# A nanobody on the β-sheet of SoxZ

The starting design was a 122-residue nanobody, modelled lying across the β-strands of SoxZ, a thiosulfate oxidation carrier complex protein from Alphaproteobacteria.

The target: MTTIRLSVPDTAERDEIIQIRAMIQHDMESGFRVGARGEFLPRDIITRFECFYNGDQVFAADFHPGVAANPFLEFHVRATDSGSFEFVWTDQHGEVWTDTASIQVS

The starting binder: QVQLQESGGGLVQPGGSLRLSCAASGFSISNYSLSWVRQAPGEGREWVSSISSDGSYTYYDDSVKGRFTIARDNVKNTLYLLMDSLKSDDTAVYYCTTFRYDRSRGVVQKVWGQGTQVTVSS

A model of the two together, with the target as the first chain:
């Protein structure tokens, strides 16, 4: 099954800039490769990643054919209020994987 | 049609307990992280608790930690919040939420239930 790995600080001071890292295990099959029997391997890619902080989008990225397997993202967010992050990956078929982490802000 | 429906709220005395349920329909919750959010009268929305997609991680706001327990039941397609040692400050409408792809709009959107009222008063 699909594995997600997240790195989110457990705590932060108000207005601290925190680093978030997120990875999804996914082959990112481009649709341009040919299999051992001469058949084209069907395209199967994640097309979009989004991060929401207390319901507000704070980061987004689009993915295209040619992005390597197991895409990894690192970005920064200003910690304002205690709450939750939601991480959403969407593939070319509209399938979605989500996961969550939380932060306590003092 | 994707829906979340909360139930189990009510009036309780301080120190009491309630179990909230959130029944999901139109999708399986097994691939989704899920959250509880509450809103007290005249206040903004406050995150309460979240659970990872596989249930292996649970998260709580400091104000409820040790008193509230989040759980999921994939067979019943339902999210729960077990609330113990309730205080007057816990009075709010409680919503369950997740994010879903809206195929007709081509965007990911937050899905909310209608909410269930919890009132803690003596």
């Amino acid at each position: 099954m699909t594995t997600i790995r997240l790195s989110v600080p457990d705590t932060a001071e108000r207005d601290e800039i925190i680093q978030i890292r997120a990875m999804i295990q996914h082959d990112m099959e481009s649709g341009f490769r040919v299999g051992a029997r001469g058949e084209f391997l069907p395209r199967d890619i994640i097309t979009r990643f989004e991060c929401f902080y207390n319901g507000d989008q704070v980061f987004a990225a689009d993915f295209h054919p040619g992005v390597a397997a197991n895409p990894f993202l690192e970005f920064h967010v200003r910690a304002t209020d205690s709450g939750s992050f939601e991480f959403v990956w969407t593939d070319q078929h509209g399938e979605v994987w989500t996961d969550t982490a939380s932060i306590q802000v003092s | 049609q994707v829906q979340l429906q909360e139930s189990g709220g009510g009036l309780v005395q301080p120190g009491g307990s309630l179990r909230l349920s959130c029944a999901a329909s139109g999708f399986s919750i097994s691939n989704y992280s899920l959250s509880w959010v509450r809103q007290a009268p005249g206040e903004g929305r406050e995150w309460v608790s979240s659970i990872s997609s596989d249930g292996s991680y649970t998260y709580y706001d400091d104000s409820v930690k040790g008193r509230f327990t989040i759980a999921r039941d994939n067979v019943k397609n339902t999210l729960y919040l077990l609330m113990d040692s309730l205080k007057s400050d816990d009075t709010a409408v409680y919503y369950c939420t997740t994010f879903r792809y809206d195929r007709s709009r081509g965007v990911v959107q937050k899905v909310w239930g209608q909410g269930t009222q919890v009132t803690v008063s003596s």

Every structure and every effect on binding here came from computation, not from experiment. Residues are numbered sequentially along each chain, not by an antibody scheme.

Let's begin with how the binder sat. In CDR1, Tyr32 rested against target Val96 and Thr98, while Ser33 hydrogen-bonded to that same threonine. CDR2 continued along the strand, with Ser50 against target Thr100 and Tyr59 covering target Thr100, Ala101 and Ser102. The framework's Trp47 met target Gly83, Ser84 and Ser102. In CDR3, Phe99 lay over target Phe52, Glu86 and Val88, and Val108 touched that valine too.

A script chose the mutations, each time altering the best design so far, which I'll call the working design.

## CDR3 and its surroundings

The first design carried Arg103Asn, and its predicted interaction with the target was essentially unaffected. The arginine had hydrogen-bonded to the backbone of target His93, whereas asparagine found no lasting partner. That bond was apparently worth little, and the starting sequence remained the working design.

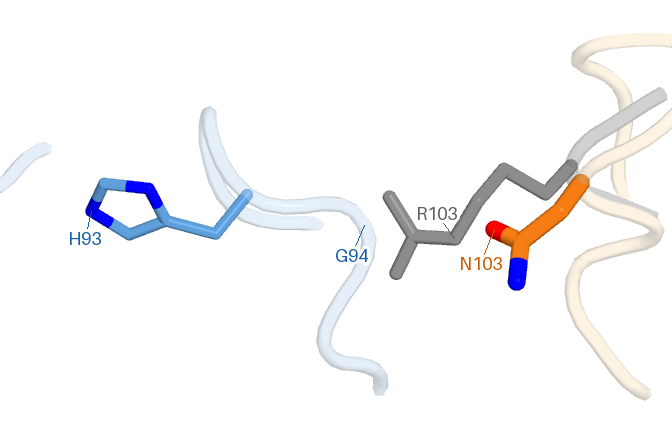
Arg103Asn near target His93 and Gly94, with the old side chain gray, the new one orange and target residues blue, as in all the close-ups. These views use one predicted model apiece and draw its polar contacts as dashes; only those that persist from model to model count as bonds in the text.

With Phe99Val, binding was expected to decrease relative to the working design. Valine still touched target Phe52 and Glu86 but no longer reached Val88. Binder Arg103 gained a salt bridge to target Glu95, yet this seemingly could not make up for losing the broad ring.

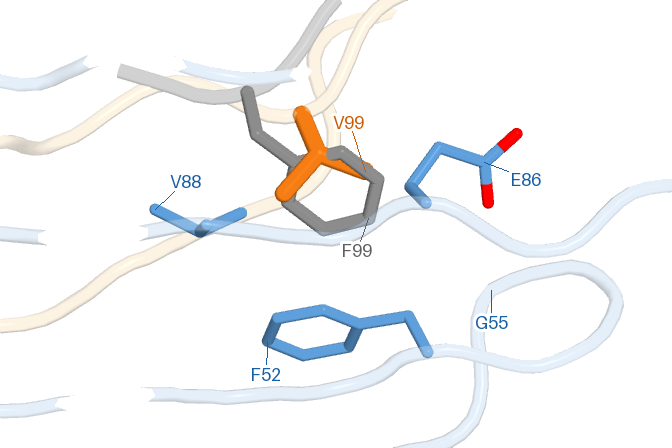
Phe99Val among target Phe52, Gly55, Glu86 and Val88.

Swapping in Tyr57Asp + Tyr101Met gave a stronger predicted binder, which became the working design. Position 57 had no stable contact before or after. Binder Tyr101 had touched target Thr90, Gly94 and Val96, and methionine kept only Thr90. The contacts did not explain the gain, and we can't credit either mutation alone.

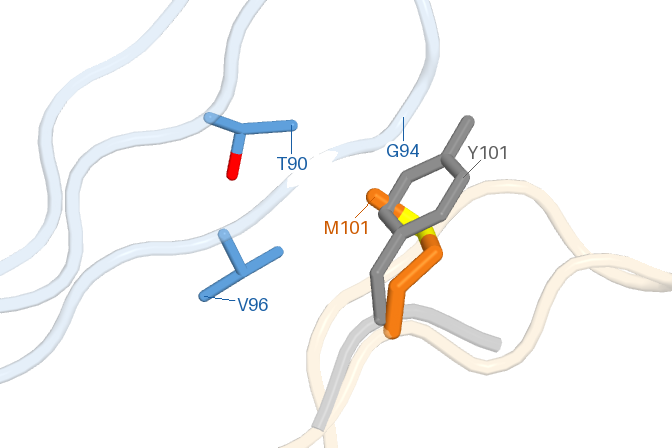
Tyr101Met beside target Thr90, Gly94 and Val96.

## CDR1 and the face of the sheet

Following Asn31Ile + Arg103His, the modelled complex showed impaired binding. In the working design, Asn31 hydrogen-bonded to target Glu95 and the backbone of Val96, which isoleucine's side chain cannot do. Binder Ser33 also lost hydrogen bonds to the strand, and His103 lacked the bond to target His93. Since that last bond had seemed dispensable, I suspect the disturbance in CDR1, although this pair did not isolate it.

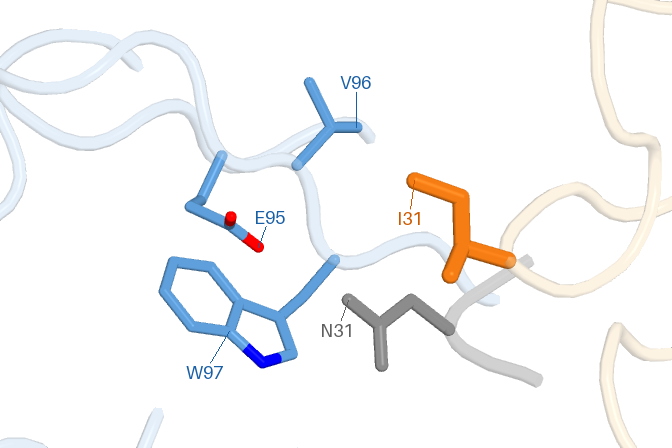
Asn31Ile alongside target Glu95, Val96 and Trp97.

Tyr59Leu seemed, in the prediction, to hurt binding badly. Leucine touched the same target residues, Thr100, Ala101 and Ser102, while binder Tyr60 lost a backbone hydrogen bond to target Gln104. A flat ring may cover these small residues better than a branched side chain can, so having the same neighbours need not mean an equally good fit.

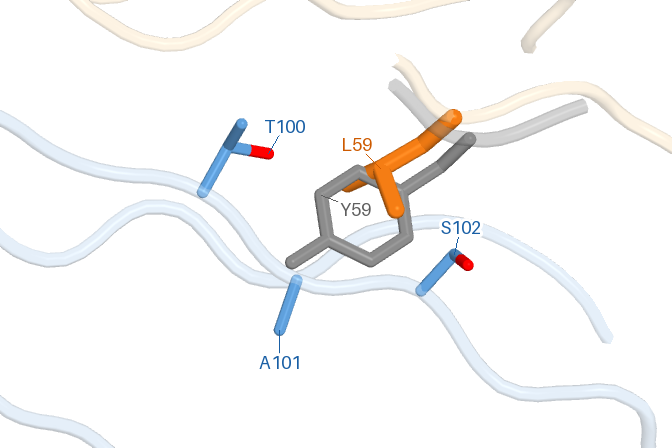
Tyr59Leu over target Thr100, Ala101 and Ser102.

For Phe99Pro, the computed consequence for complex formation was a large loss. The variant could not be placed reliably on the target, so there were no new contacts to read. Proline removed the ring that had covered target Phe52, Glu86 and Val88, and it may also have distorted the base of CDR3.

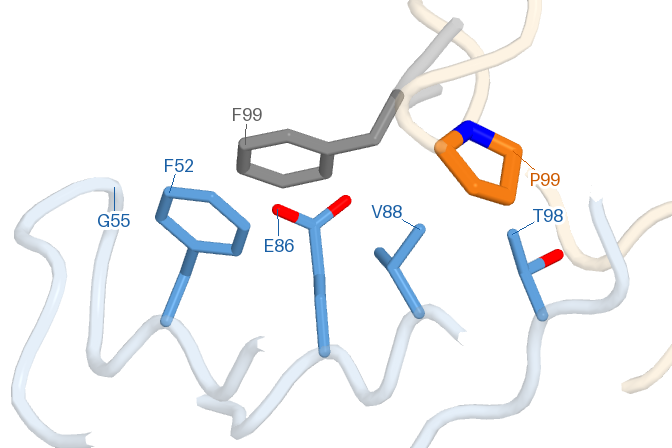
Phe99Pro with target Phe52, Glu86, Val88 and Thr98.

The predicted interaction between the target and the Ser35His design suffered. Serine had only grazed target Glu86, while histidine hydrogen-bonded to it and also pressed against target Thr100. Meanwhile, binder Ser33 lost its bond to the backbone of target Asp99. Perhaps the larger side chain made its contacts at the expense of the fit nearby.

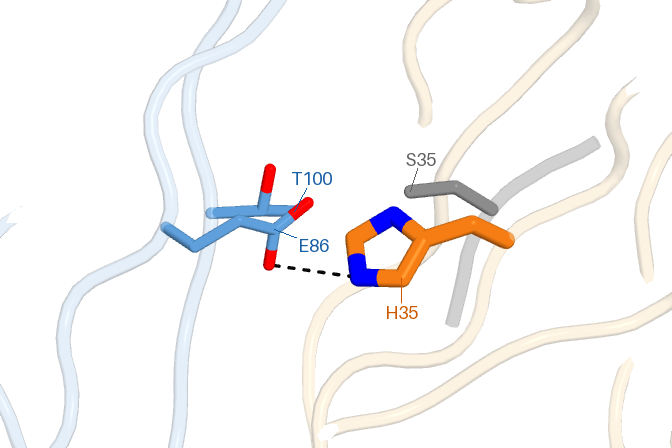
Ser35His next to target Glu86 and Thr100.

Once Val108Thr was introduced, binding was expected to fall below that of the working design. Threonine kept valine's contacts with target Phe52 and Val88 and added a hydrogen bond to target Glu50, but binder Tyr60 and Arg103 lost bonds elsewhere. A hydroxyl must shed water to sit on a hydrophobic patch, a cost the new bond may not have repaid.

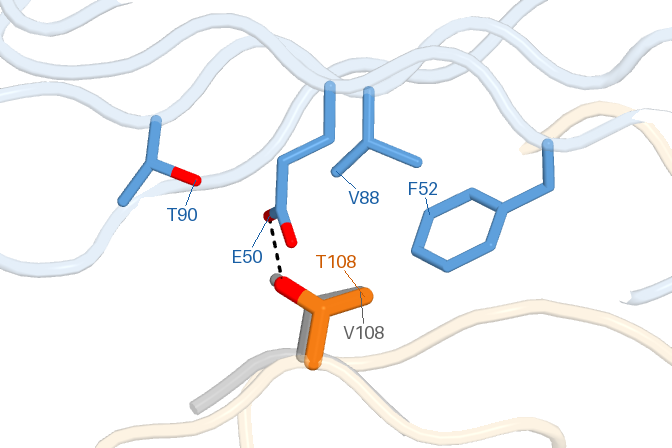
Val108Thr among target Glu50, Phe52, Val88 and Thr90.

Putting in Ser50Leu + Tyr59Trp left a far weaker predicted binder, with no dependable binding geometry. Both original residues had leaned on target Thr100. Enlarging them together plausibly crowded that spot, though either mutation might have been responsible.

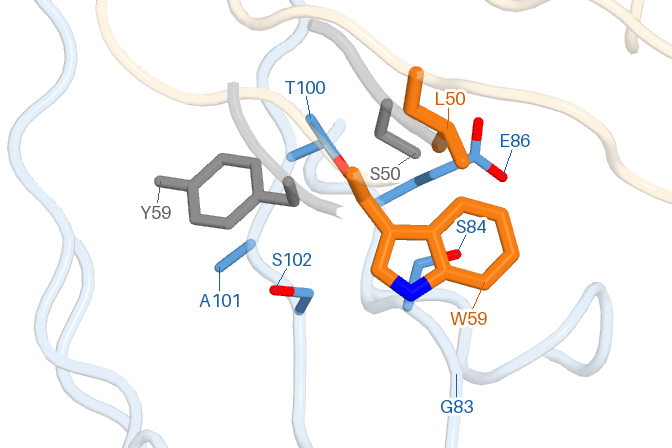
Ser50Leu + Tyr59Trp with target Ser84, Glu86, Thr100, Ala101 and Ser102.

## Around target Glu86 and the neighbouring strand

After Lys110Arg, the modelled complex showed improved binding, and the mutation was carried forward. Lysine had merely brushed target Gly55, whereas arginine formed a salt bridge with target Glu86. Its longer reach and flat guanidinium group probably suited that carboxylate well enough to outweigh the loss of binder Tyr60's backbone bond to target Gln104.

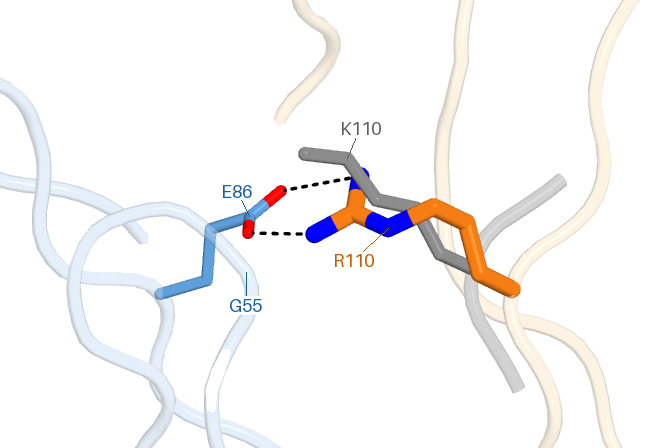
Lys110Arg near target Gly55 and Glu86.

Tyr59Met appeared to harm computed binding. Like leucine before it, methionine retained the contacts with target Thr100, Ala101 and Ser102, so the contacts alone gave no reason. With two nonaromatic replacements falling short, I infer that hydrophobicity was not enough here, and that tyrosine's shape mattered.

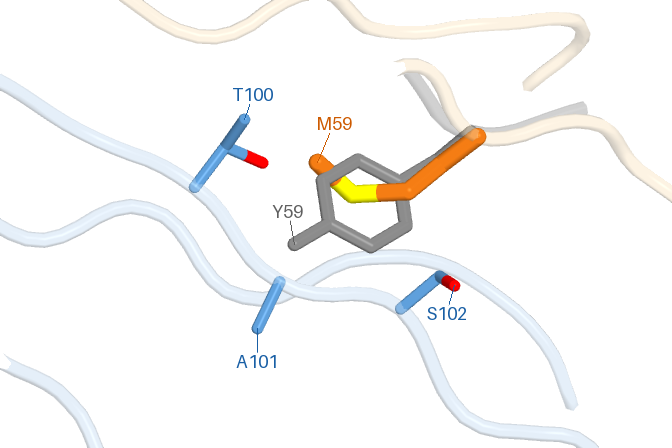
Tyr59Met against target Thr100, Ala101 and Ser102.

Tyr32Val + Tyr59Asn brought a large predicted loss in complex formation. Valine held on to target Thr98 but let go of Val96. Asparagine hydrogen-bonded to target Ser102 but left Thr100 and Ala101 uncovered. Removing both rings probably stripped too much packing from this strand, despite new contacts from CDR3.

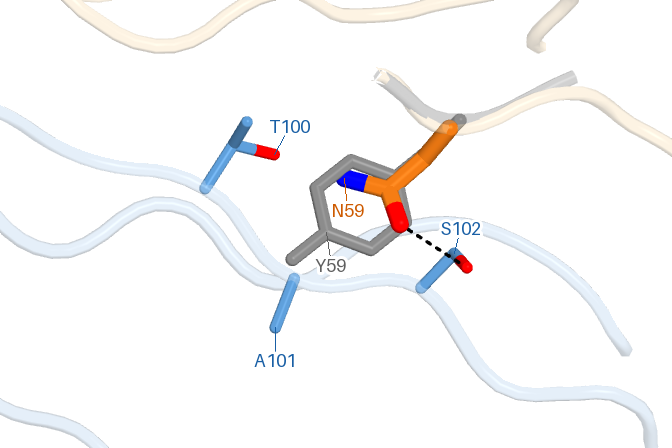
Tyr59Asn beside target Thr100, Ala101 and Ser102.

In the Arg110Ala design, the modelled interaction suffered greatly. The salt bridge to target Glu86 vanished, alanine made no regular contact in its place, and binder Phe99 slipped off target Val88. This supported the value of the charge pair, and suggested that arginine also helped to position the nearby ring.

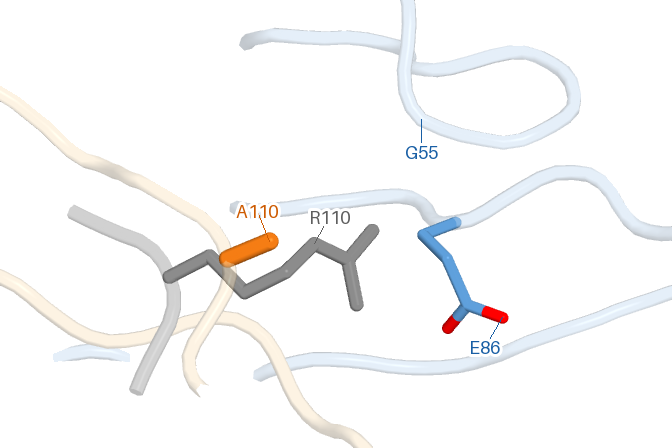
Arg110Ala with target Gly55 and Glu86.

With Phe99Tyr, binding was expected to stay about level, and the working design kept phenylalanine. Tyrosine covered the same patch of target Phe52, Glu86 and Val88, consistent with a preference for an aromatic ring. Notice, though, that binder Arg110 lost its salt bridge without an evident penalty. The contacts did not reveal what compensated.

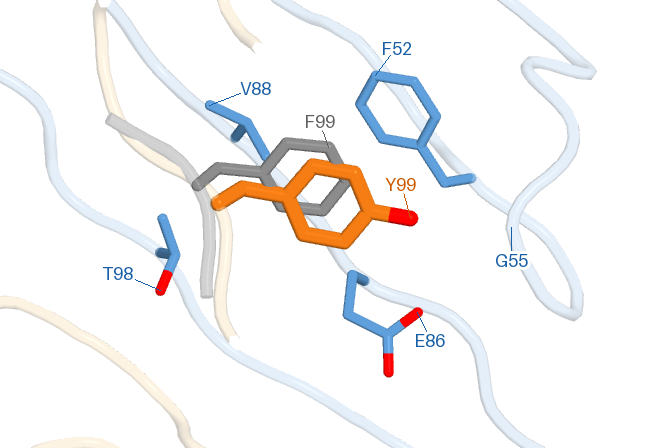
Phe99Tyr over target Phe52, Glu86, Val88 and Thr98.

## The strand edge and the rim of the interface

Swapping in Asn31Met + Tyr32Leu left a binder predicted to be about equally good, and the pair was not kept. Methionine lost asparagine's bond to target Val96 but preserved both the packing on target Trp97 and the backbone pairing with Thr98. Leucine, like tyrosine, touched target Val96 and Thr98. These side chains could apparently vary as long as CDR1 kept its fit along the strand.

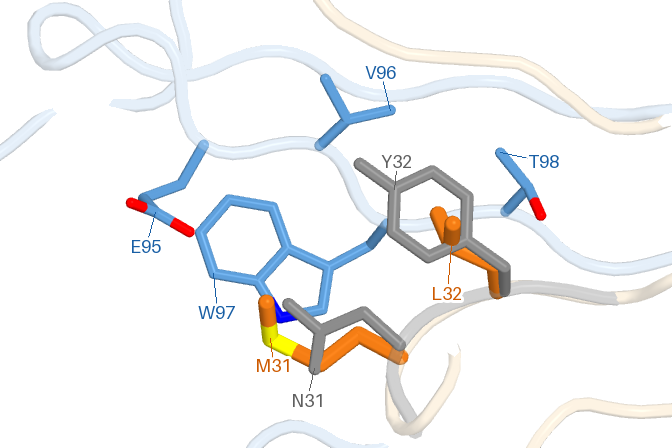
Asn31Met + Tyr32Leu along target Glu95, Val96, Trp97 and Thr98.

Following Ser33Gln + Phe99Val, computed binding was severely impaired, and the nanobody sat differently. Serine's hydrogen bonds with target Thr98 and Asp99 gave way to glutamine's with target Thr47 and Asp91, while binder residue 99 moved onto target Val96. Phe99Val had already been unfavorable alone, and a long side chain at 33 may have added to the damage by preventing close backbone pairing.

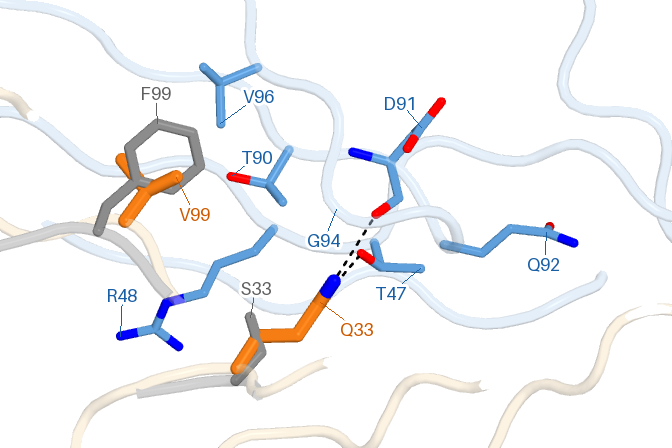
Ser33Gln + Phe99Val near target Thr47, Asp91 and Val96, with the old binder laid onto the new pose.

Arg110His seemed to hurt binding in the model. Histidine, shorter and mostly uncharged at neutral pH, only skimmed target Gly55 and formed no salt bridge with Glu86. Binder Ser33 also lost its backbone pairing with target Thr98. Taken with lysine and alanine, this suggested that position 110 needed both charge and reach.

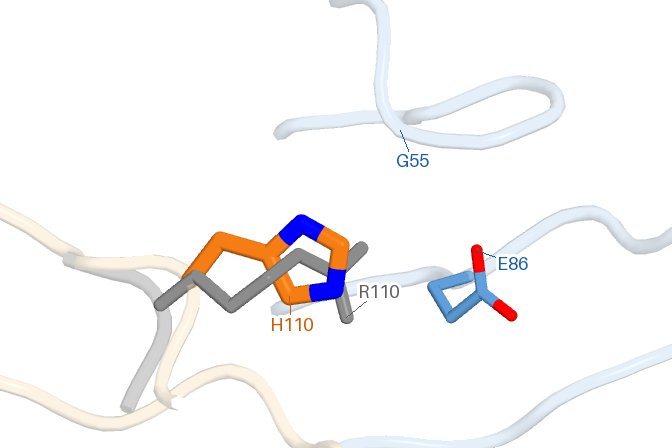
Arg110His beside target Gly55 and Glu86.

For Asp54Ser, the predicted consequence was a gain in binding, and it joined the working design. Neither residue made a persistent contact with the target. However, binder Ser53 gained a hydrogen bond to target Asp99 and binder Asp62 one to target Gln104, while binder Asn31 lost its bond to target Val96. Removing a negative charge may have eased CDR2's approach to the acidic strand.

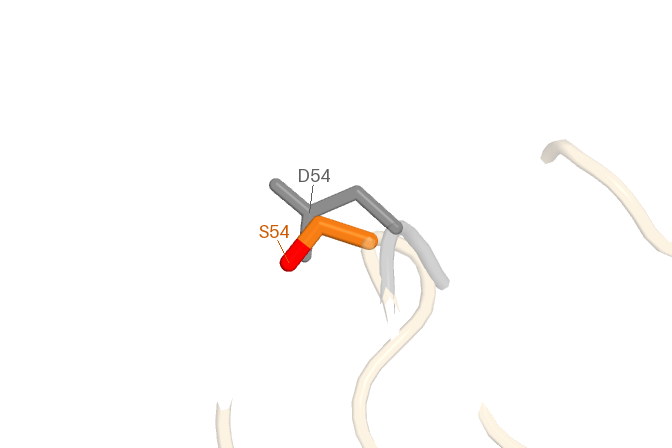
Asp54Ser, with no target residue close enough to be drawn.

With Tyr59Lys + Val108Tyr, the predicted interaction suffered heavily, and no trustworthy arrangement of the complex emerged. A flexible, charged chain replaced the ring over target Thr100 to Ser102, and a bulky ring replaced the compact contact with target Val88. Either could have spoiled the fit.

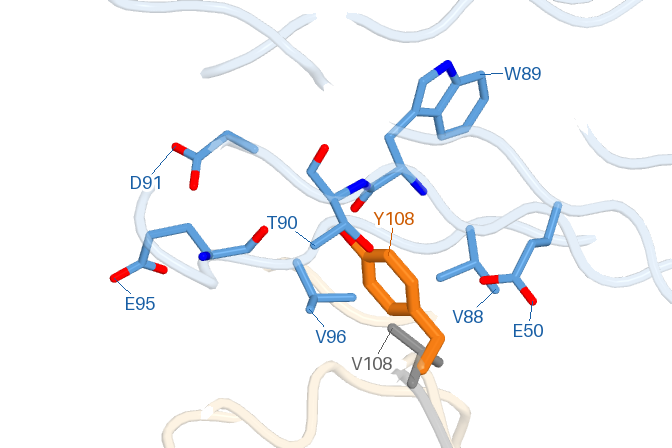
Val108Tyr near target Glu50, Val88, Thr90 and Val96, with the variant laid onto the earlier design's pose.

## The whole interface

The best design overall carried Asp54Ser + Tyr57Asp + Tyr101Met + Lys110Arg. It was predicted to bind far better than the start, and its interface was modelled with confidence. Of the four new side chains, only Arg110 touched the target consistently in that model.

Its sequence: QVQLQESGGGLVQPGGSLRLSCAASGFSISNYSLSWVRQAPGEGREWVSSISSSGSDTYYDDSVKGRFTIARDNVKNTLYLLMDSLKSDDTAVYYCTTFRMDRSRGVVQRVWGQGTQVTVSS

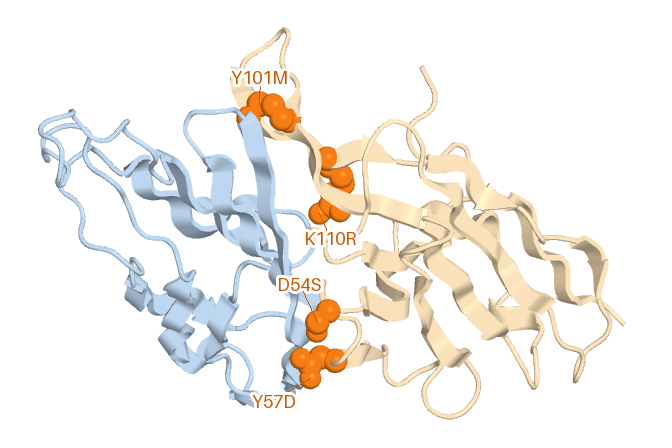
The final complex, with the target pale blue, the binder pale orange and the side chains that differ from the start as orange spheres.

So what did SoxZ want from a binder? The predictions favored two aromatic anchors: tyrosine at binder position 59, over target Thr100 to Ser102, and phenylalanine or tyrosine at binder position 99, over target Phe52, Glu86 and Val88. Beside the second anchor, they favored a compact, nonpolar valine at 108 and an arginine at 110 that could reach target Glu86.

Along the strand edge, they favored CDR1 pairing its backbone with target Thr98. Binder Ser33 was central to that pairing, though it was never mutated alone, and methionine with leucine was tolerated at 31 and 32. Small serines remained at binder positions 35 and 50, and neutral serine was preferred to aspartate at 54. Binder Trp47 supplied further packing but went untested.

The predictions argued against trading either anchor for a nonaromatic residue, adding bulk where the binder lay close to the sheet, and pursuing an extra hydrogen bond at the cost of the surrounding fit.